# Point mutations in a nanobody modeled against a Rhodobacterales acyloxyacyl hydrolase

The target is an acyloxyacyl hydrolase from Rhodobacterales, and the sequence used may represent one domain of the protein. The site is formed mainly by loops and neighboring strands, together with the C-terminal end of the chain. The binder is a nanobody (VHH) of 126 residues. All structures and binding outcomes described here come from computational prediction, and none is measured.

Target sequence: MKRHLISLLACGLGLPGSALADSSVIGLTRDGTNRGSGIVAEYHWTGALAEGDRFTAGWATSVLADNNHNGFVGFGVSAEYQISGQNFIEASFMPGYYKEGDVDLGGHMHFRSTLGIGTNITDSAALSFAFSHISNGGLNDRNPGMDMVMLRLTRRY

Starting binder sequence: QVQLVESGGGLVQAGDSLRLSCAASGRTDSIQMTAWFRQAPGKEREFVAAIGWLGGSTYYADSVRGRFTISKDNAKNTVNLRMNSLKSEDTAIYYCAANFRYSGRYYDLESYYKYWGQGTQVTVSS

Predicted complex (target, then binder):
Amino acid sequence: MKRHLISLLACGLGLPGSALADSSVIGLTRDGTNRGSGIVAEYHWTGALAEGDRFTAGWATSVLADNNHNGFVGFGVSAEYQISGQNFIEASFMPGYYKEGDVDLGGHMHFRSTLGIGTNITDSAALSFAFSHISNGGLNDRNPGMDMVMLRLTRRY
Amino acid sequence: QVQLVESGGGLVQAGDSLRLSCAASGRTDSIQMTAWFRQAPGKEREFVAAIGWLGGSTYYADSVRGRFTISKDNAKNTVNLRMNSLKSEDTAIYYCAANFRYSGRYYDLESYYKYWGQGTQVTVSS
């Protein structure tokens, strides 16, 4: 009973068979408009939603914090497309919670979209550069949004 | 979409060396990991060695570590298994397998690999 419940919870979260994330990201962020710099950390369940020869889609979770005291935590989907054996495009969409620090973005519910390009450096490491946007999607009348560039380091387990 | 063909098997004496090759064809630009597995008569298929295609990370089963060497020939899209100091226990059908994802965690799991060759027989006589 308890082992079956644990397995059902892991499957319900879309985790791979071991319930463990299969890659992680750490990155640096820059918000030029508000002169903010920050860090991002993510865990990915690569391929949990779809897997093909050049394409994967899976779950991802992410936290971001910057030196303007803003924060974001999100959970959503991430996709990766191999342009070649070494180079790739990545994209993600993460509904989440925005914690206002010095920058008021209009409420807590926000959505982060990311689009980037990268290269696999080793078997287990990749480097990517991405553009990311955080918006409340019109859920609040005030929706200035936040645009960031990211330098991302990915480790594949 | 990916085809793997093993070659280099044969009959050798204990203490000899043998080199197996795995030639990949088709959509080889999506391959990130190749492994060798083997199956002795009456036994389950077991992991032998694996190599990552991008950085050349290597993994070995304890029973072959120090005797076998896995390598990749980038020019020919082939993965080689150099087997030294062969023992009668190494007698098996050797299979090449590939996946389009690298894993340092699941490299030794048979179910991790999406593409398989037909196998090549290696027989080590005493």
């Amino acid at each position: 009973m308890k082992r079956h419940l644990i397995s059902l919870l892991a499957c319900g979260l879309g985790l791979p068979g071991s319930a463990l994330a299969d890659s992680s990201v750490i990155g640096l962020t820059r918000d030029g408009t508000n002169r903010g710099s920050g860090i991002v950390a993510e865990y990915h369940w690569t391929g949990a939603l779809a897997e093909g020869d050049r394409f994967t889609a899976g779950w991802a979770t992410s936290v971001l914090a910057d030196n303007n005291h803003n924060g974001f935590v999100g959970f959503g989907v991430s996709a990766e497309y191999q342009i070649s054996g070494q180079n790739f495009i990545e994209a993600s969409f993460m509904p989440g919670y925005y914690k206002e620090g010095d920058v008021d973005l209009g409420g807590h519910m926000h959505f982060r979209s990311t689009l980037g390009i990268g290269t696999n450096i080793t078997d287990s490491a990749a480097l990517s550069f991405a553009f990311s946007h955080i918006s409340n999607g019109g859920l609040n009348d005030r929706n200035p949004g936040m645009d960031m560039v990211m330098l991302r380091l990915t480790r594949r387990y | 979409q990916v085809q793997l063909v093993e070659s280099g098997g044969g009959l050798v004496q204990a203490g000899d060396s043998l080199r197996l090759s795995c030639a990949a064809s088709g959509r080889t630009d999506s391959i990130q990991m190749t492994a060798w597995f083997r199956q002795a008569p009456g036994k389950e298929r077991e992991f032998v060695a694996a190599i990552g295609w991008l950085g050349g990370s290597t993994y070995y089963a304890d029973s072959v570590r120090g005797r076998f060497t896995i390598s990749k020939d980038n020019a020919k899209n082939t993965v080689n298994l150099r087997m030294n100091s062969l023992k009668s226990e190494d007698t098996a059908i050797y299979y090449c397998a590939a996946n389009f994802r690298y894993s340092g965690r699941y490299y030794d799991l048979e179910s991790y690999y999406k593409y398989w060759g037909q196998g090549t027989q290696v027989t080590v006589s005493s």

Residues are numbered sequentially along each chain, without an antibody numbering scheme. In the starting model, the binder's CDR1 loop lies against target Asp53 and Arg54, and CDR2 surrounds target Asp123 with hydrogen bonds. CDR3 extends from the target's Glu51–Thr56 segment to its terminal Tyr157. Each round makes one mutation in the baseline, the best design so far, and only an improvement is carried forward.

Round 1. With Gly104→Met, the binder is predicted to rank above the baseline, here the starting design. Gly104, in CDR3, forms a backbone-to-backbone hydrogen bond with target Tyr157 but has no side chain to add to it. Methionine preserves that bond and also rests against the tyrosine. Its flexible, nonpolar side chain suits an aromatic neighbor, and the added packing probably accounts for the gain. Met104 enters the baseline.

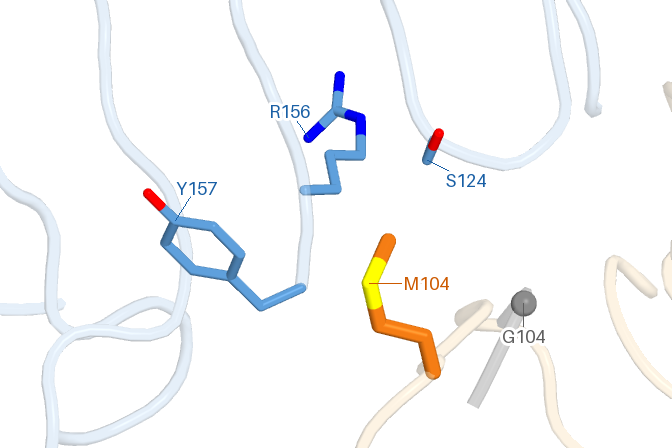
Gly104→Met beside target Ser124, Arg156 and Tyr157, with the old side chain in gray, the new one in orange and target residues in blue. Dashes in these pictures mark polar contacts in a single prediction; the text counts only contacts that most of the models share.

Round 2. Applied to the baseline, Phe100→Tyr is predicted to be binding-neutral. In the baseline, this CDR3 phenylalanine lies against target Asp53, whereas tyrosine also covers Glu51 and Gly52. Binder Arg27 gains a salt bridge to Asp53, and binder Ser30 moves against the same residue. However, three binder residues give up hydrogen bonds to the target: Ser30 to Arg54, Gln32 to the Gly85 backbone and Tyr115 to Asp53. The gains and losses appear to cancel, and Phe100 stays.

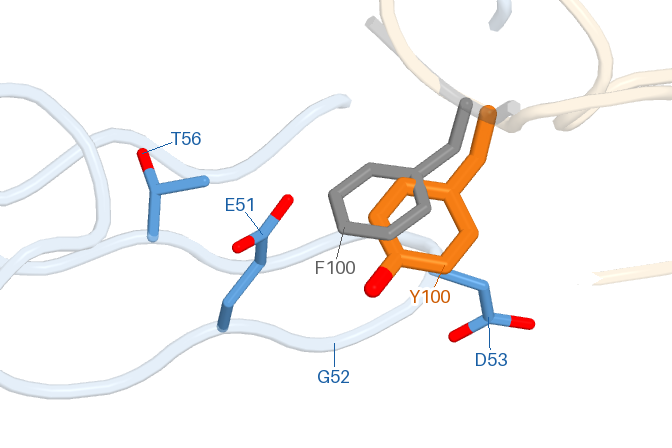
Phe100→Tyr with target Glu51, Gly52, Asp53 and Thr56.

Round 3. As a result of Arg105→Ala, predicted affinity for the target falls. Arg105, in CDR3, hydrogen-bonds to the backbone of target Ala21, lies along target Tyr157 and pairs with it backbone to backbone. Alanine only grazes Tyr157, and the bond from binder Ser30 to target Arg54 also disappears. Because even the backbone pairing is lost, the long arginine side chain may help hold this stretch of the loop in place. Arg105 is retained.

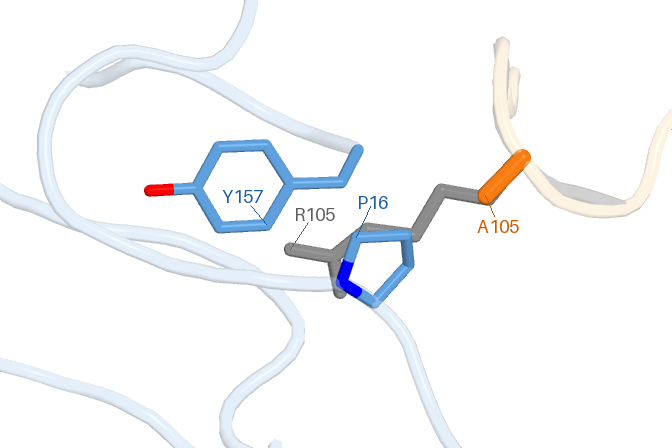
Arg105→Ala with target Pro16 and Tyr157, the old binder superimposed on the new pose.

Round 4. Modeling suggests that, upon Arg105→His, the binder loses affinity. Histidine keeps both the backbone pairing and the packing with target Tyr157, but it does not reproduce the hydrogen bond to Ala21. In CDR1, Ser30 and Gln32 lose their bonds to target Arg54 and Gly85. Both replacements at position 105 are shorter than arginine and both miss Ala21, which suggests that reach and a hydrogen-bonding tip matter here. The baseline is unchanged.

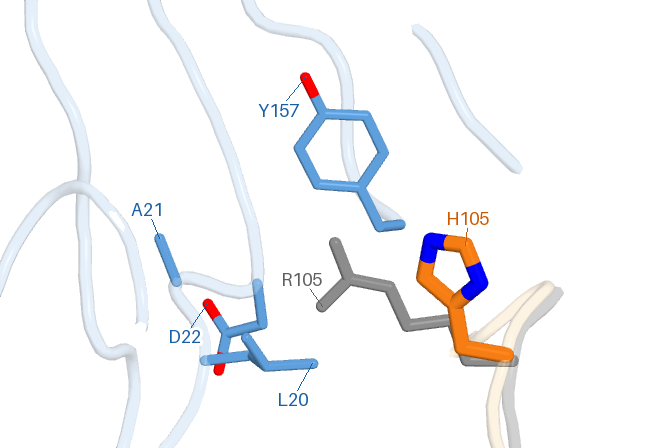
Arg105→His with target Leu20, Ala21, Asp22 and Tyr157.

Round 5. With Asp108→Asn, the binder is expected to rank alongside the baseline. The mutation removes a negative charge from CDR3 while preserving the size of the side chain. Neither residue makes a persistent contact with the target in these models, so the charge appears to contribute little at this stage. Asp108 remains.

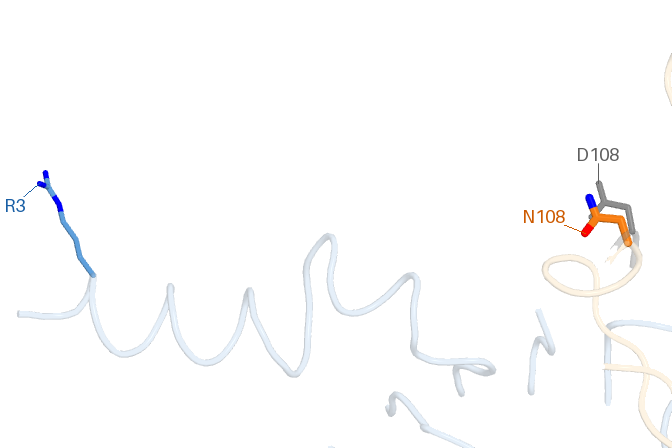
Asp108→Asn with target Arg3.

Round 6. Applied to the baseline, Asp29→Gly is neutral for modeled binding. This CDR1 aspartate forms a salt bridge with target Arg54 in the starting design, but in the current baseline its contact is a backbone-to-backbone hydrogen bond with target Gly85. Glycine makes the same bond, which plausibly explains why the side chain is dispensable. Hydrogen bonds from binder Ser30 to target Arg54 and from the binder Trp53 backbone to target Asp123 are lost without evident cost. The mutation is not adopted.

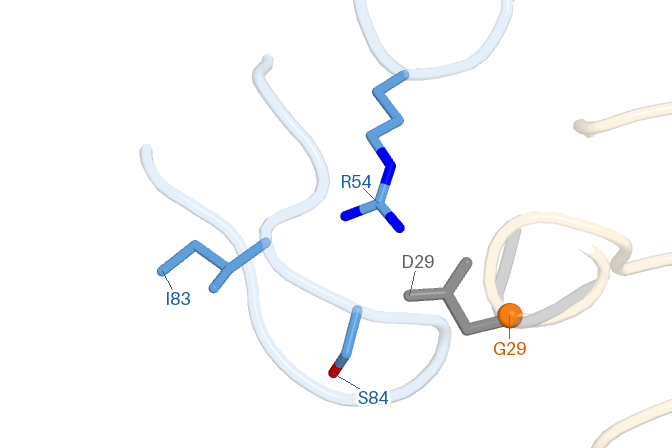
Asp29→Gly with target Arg54, Ile83 and Ser84.

Round 7. As a result of Gly52→Asn, predicted affinity drops sharply. Binder Gly52 makes only marginal contact with target Asp123, but it directly precedes CDR2 residues 53 to 57, whose backbones all hydrogen-bond to that aspartate. The asparagine variant yields no reliable binding arrangement, so its contacts cannot be interpreted. One possibility is that a side chain here crowds or reshapes the loop that encloses Asp123. Gly52 is kept.

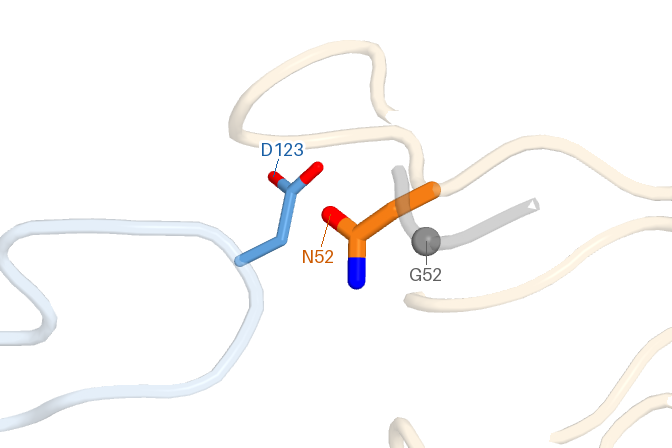
Gly52→Asn with target Asp123.

Round 8. Modeling suggests that Tyr107→Asp weakens binding. Neither residue at this CDR3 position touches the target consistently, and the contact changes occur nearby. Binder Arg105 loses its backbone pairing and its packing with target Tyr157, while binder Tyr102 gains contact with target Arg156. Replacing a large ring with a small acid, next to the already negative Asp108, may disturb the loop shape that presents Arg105. The baseline keeps Tyr107.

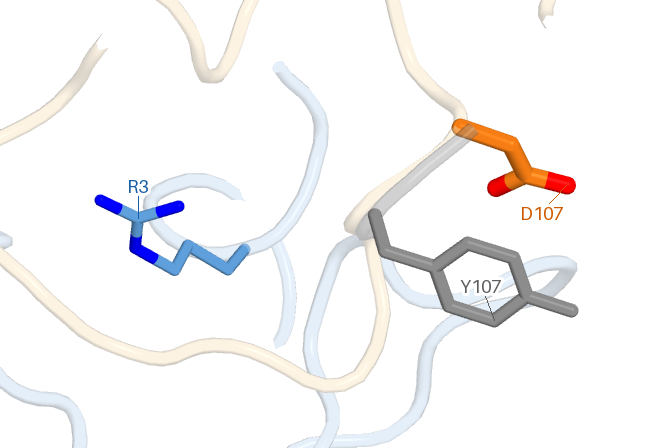
Tyr107→Asp with target Arg3.

Round 9. With Tyr102→Arg, the binder is predicted to rank far below the baseline. The CDR3 tyrosine sits against target Asp123 and Ser124. Arginine hydrogen-bonds to the backbones of target Gly85 and Asp123 and contacts Asn120, Asp123 and Arg156, while binder Met104 also reaches Asp123. These additional contacts come with a positive charge placed close to target Arg156. Repulsion between the two arginines, together with loss of the aromatic ring, probably outweighs the new bonds. Tyr102 stays.

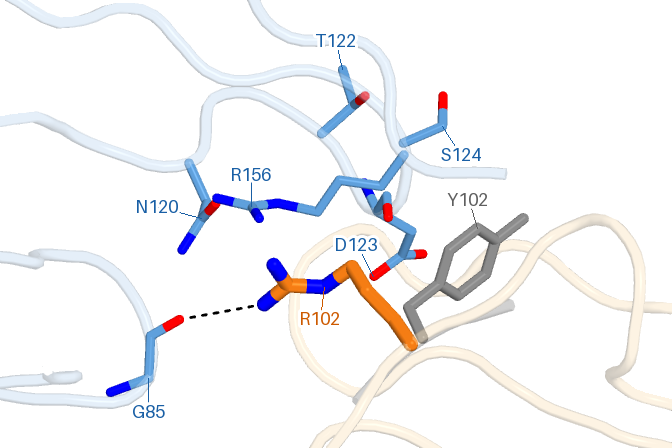
Tyr102→Arg with target Gly85, Asn120, Thr122, Asp123, Ser124 and Arg156.

Round 10. Applied to the baseline, Ser103→Gly disfavors binding in the model. The hydroxyl of this CDR3 serine hydrogen-bonds to the backbone of target Tyr157. Glycine cannot supply that bond and is left with only slight contact. The binder Trp53 backbone also loses its bond to target Asp123, but the same loss is tolerated in round 6, so the missing hydroxyl is the likelier cause. Ser103 is retained.

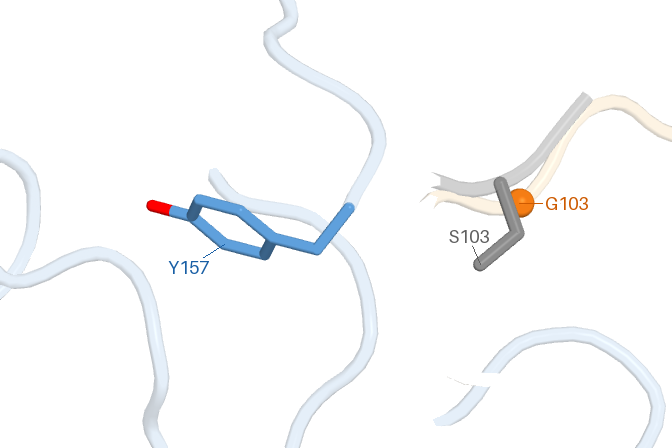
Ser103→Gly with target Tyr157.

Round 11. As a result of Ser103→Tyr, computed affinity declines. Tyrosine lies against target Asp22 and Tyr157 but does not make the serine's hydrogen bond to the Tyr157 backbone. Its hydroxyl is presumably too far from the main chain to serve the same purpose. With both a smaller and a larger residue faring worse, the position appears to call for a short hydrogen-bonding side chain. The baseline is unchanged.

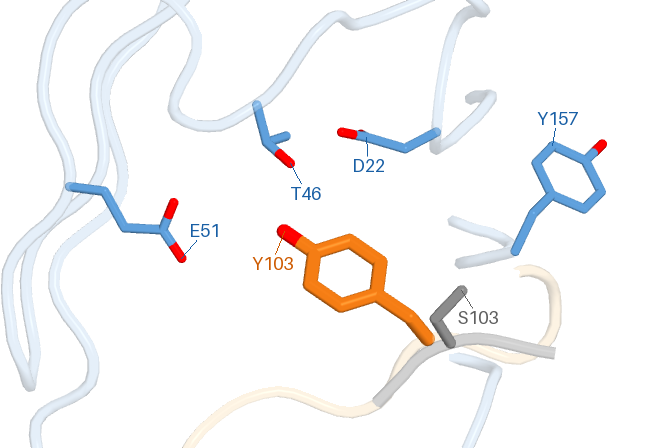
Ser103→Tyr with target Asp22, Thr46, Glu51 and Tyr157.

Round 12. Modeling suggests that, upon Tyr107→Phe, the binder retains its affinity. Phenylalanine, like tyrosine, has no lasting contact with the target, and only the bond from binder Ser30 to target Arg54 is lost. Unlike the aspartate of round 8, it leaves the contacts between binder Arg105 and target Tyr157 intact. The ring therefore seems to matter more than the hydroxyl, perhaps as internal support for CDR3. Tyr107 remains.

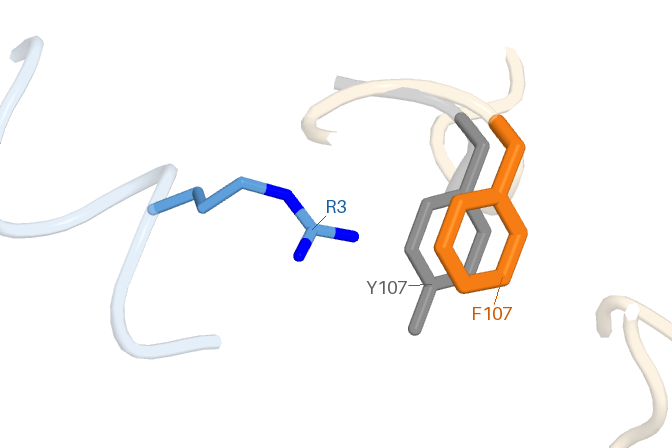
Tyr107→Phe with target Arg3.

Round 13. With Met104→Tyr, the binder is expected to rank below the baseline. Both residues pair with the backbone of target Tyr157 and rest against it, so the local contacts do not explain the difference. In CDR1, Ser30 and Gln32 lose their hydrogen bonds to target Arg54 and Gly85, although round 2 tolerates both losses. The rigid ring may simply fit less well than the flexible methionine. Met104 is kept.

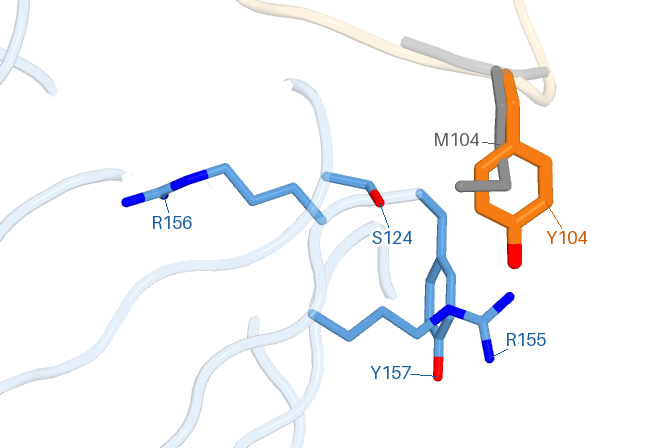
Met104→Tyr with target Ser124, Arg155, Arg156 and Tyr157.

Round 14. Applied to the baseline, Ser30→Leu is predicted to favor binding. This CDR1 serine hydrogen-bonds to target Arg54, an interaction that disappears in several earlier variants, including neutral ones. Leucine replaces it with packing against target Arg54 and Ser84. An arginine has a long aliphatic stem beneath its charged tip, so it can accommodate a nonpolar partner, and this broader contact is probably worth more than the easily lost bond. Leu30 joins Met104 in the baseline.

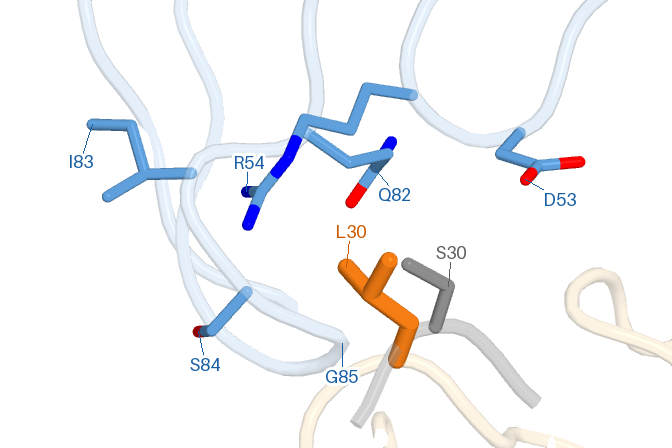
Ser30→Leu with target Asp53, Arg54, Gln82, Ile83, Ser84 and Gly85.

Round 15. As a result of Tyr112→Leu, predicted affinity is neither gained nor lost. This CDR3 position lies away from the target, and neither side chain makes a sustained contact. Binder Arg105 no longer rests against target Leu20, with no apparent penalty. Leucine seems to be an adequate substitute for the ring here, but it offers no advantage and Tyr112 stays.

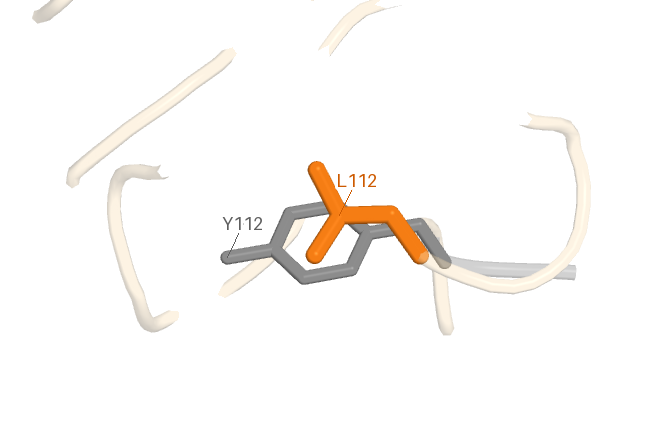
Tyr112→Leu, with no target residue near enough to be drawn.

Round 16. Modeling suggests that Asp29→Tyr leaves affinity about the same. Tyrosine preserves the backbone hydrogen bond with target Gly85 and adds a hydrogen bond to target Arg54. The new bond brings no clear benefit, possibly because it competes with water. Together with the glycine variant, this suggests that position 29 contributes mainly through its backbone. Asp29 is retained.

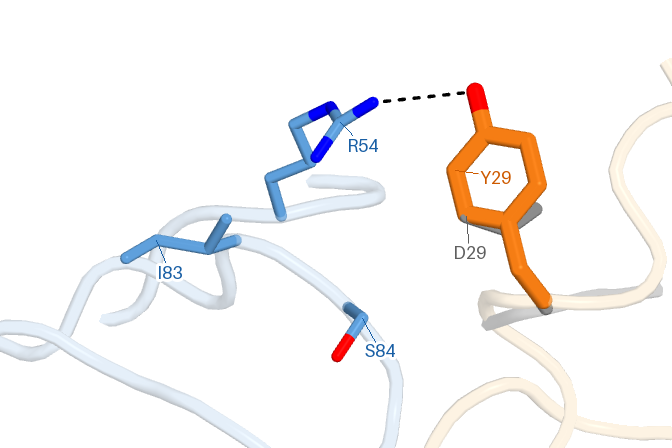
Asp29→Tyr with target Arg54, Ile83 and Ser84.

The best design overall carries Gly104→Met and Ser30→Leu. It is predicted to bind far better than the starting nanobody, and its interface is modeled with confidence.

Final binder sequence: QVQLVESGGGLVQAGDSLRLSCAASGRTDLIQMTAWFRQAPGKEREFVAAIGWLGGSTYYADSVRGRFTISKDNAKNTVNLRMNSLKSEDTAIYYCAANFRYSMRYYDLESYYKYWGQGTQVTVSS

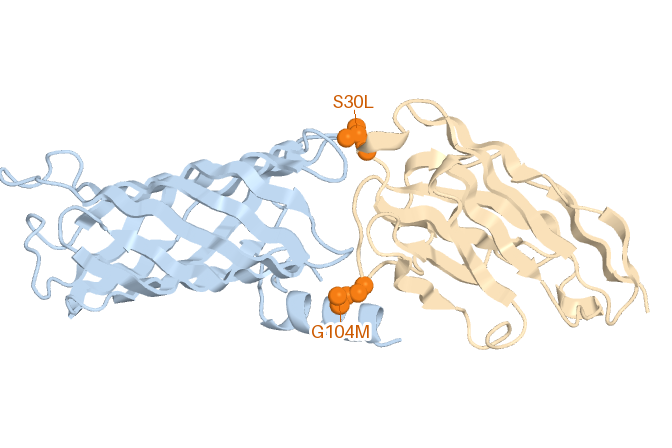
The complete final complex, with the target in pale blue, the binder in pale orange and the side chains that differ from the start as orange spheres.

In the final model, binder Arg101 forms a salt bridge with target Glu51 and hydrogen-bonds to the backbones of target Gly52 and Phe55. Target Arg3 meets the backbone of binder Arg105, the side of Tyr106 and, through a salt bridge, Asp108. No round tests Arg101 or Tyr106, and the neutral result at position 108 comes from a baseline that lacks this salt bridge.

The predictions favor a binder that holds three parts of this target. At target Tyr157, they favor a short hydrogen-bond donor at binder position 103, a flexible nonpolar side chain at 104 and an arginine at 105 long enough to reach target Ala21, with an aromatic residue at 107 as likely support. At target Asp123, they favor a CDR2 backbone rich in hydrogen bonds, with glycine kept at 52 and tyrosine at 102. At target Arg54 and Ser84, they favor leucine over serine at 30, while the neighboring position 29 tolerates varied side chains that preserve its backbone bond to target Gly85. The predictions most strongly disfavor asparagine at 52 and arginine at 102, where its charge approaches target Arg156. They also weigh against removing or displacing the hydroxyl at 103, a bulky ring at 104, a shorter side chain at 105 and aspartate at 107.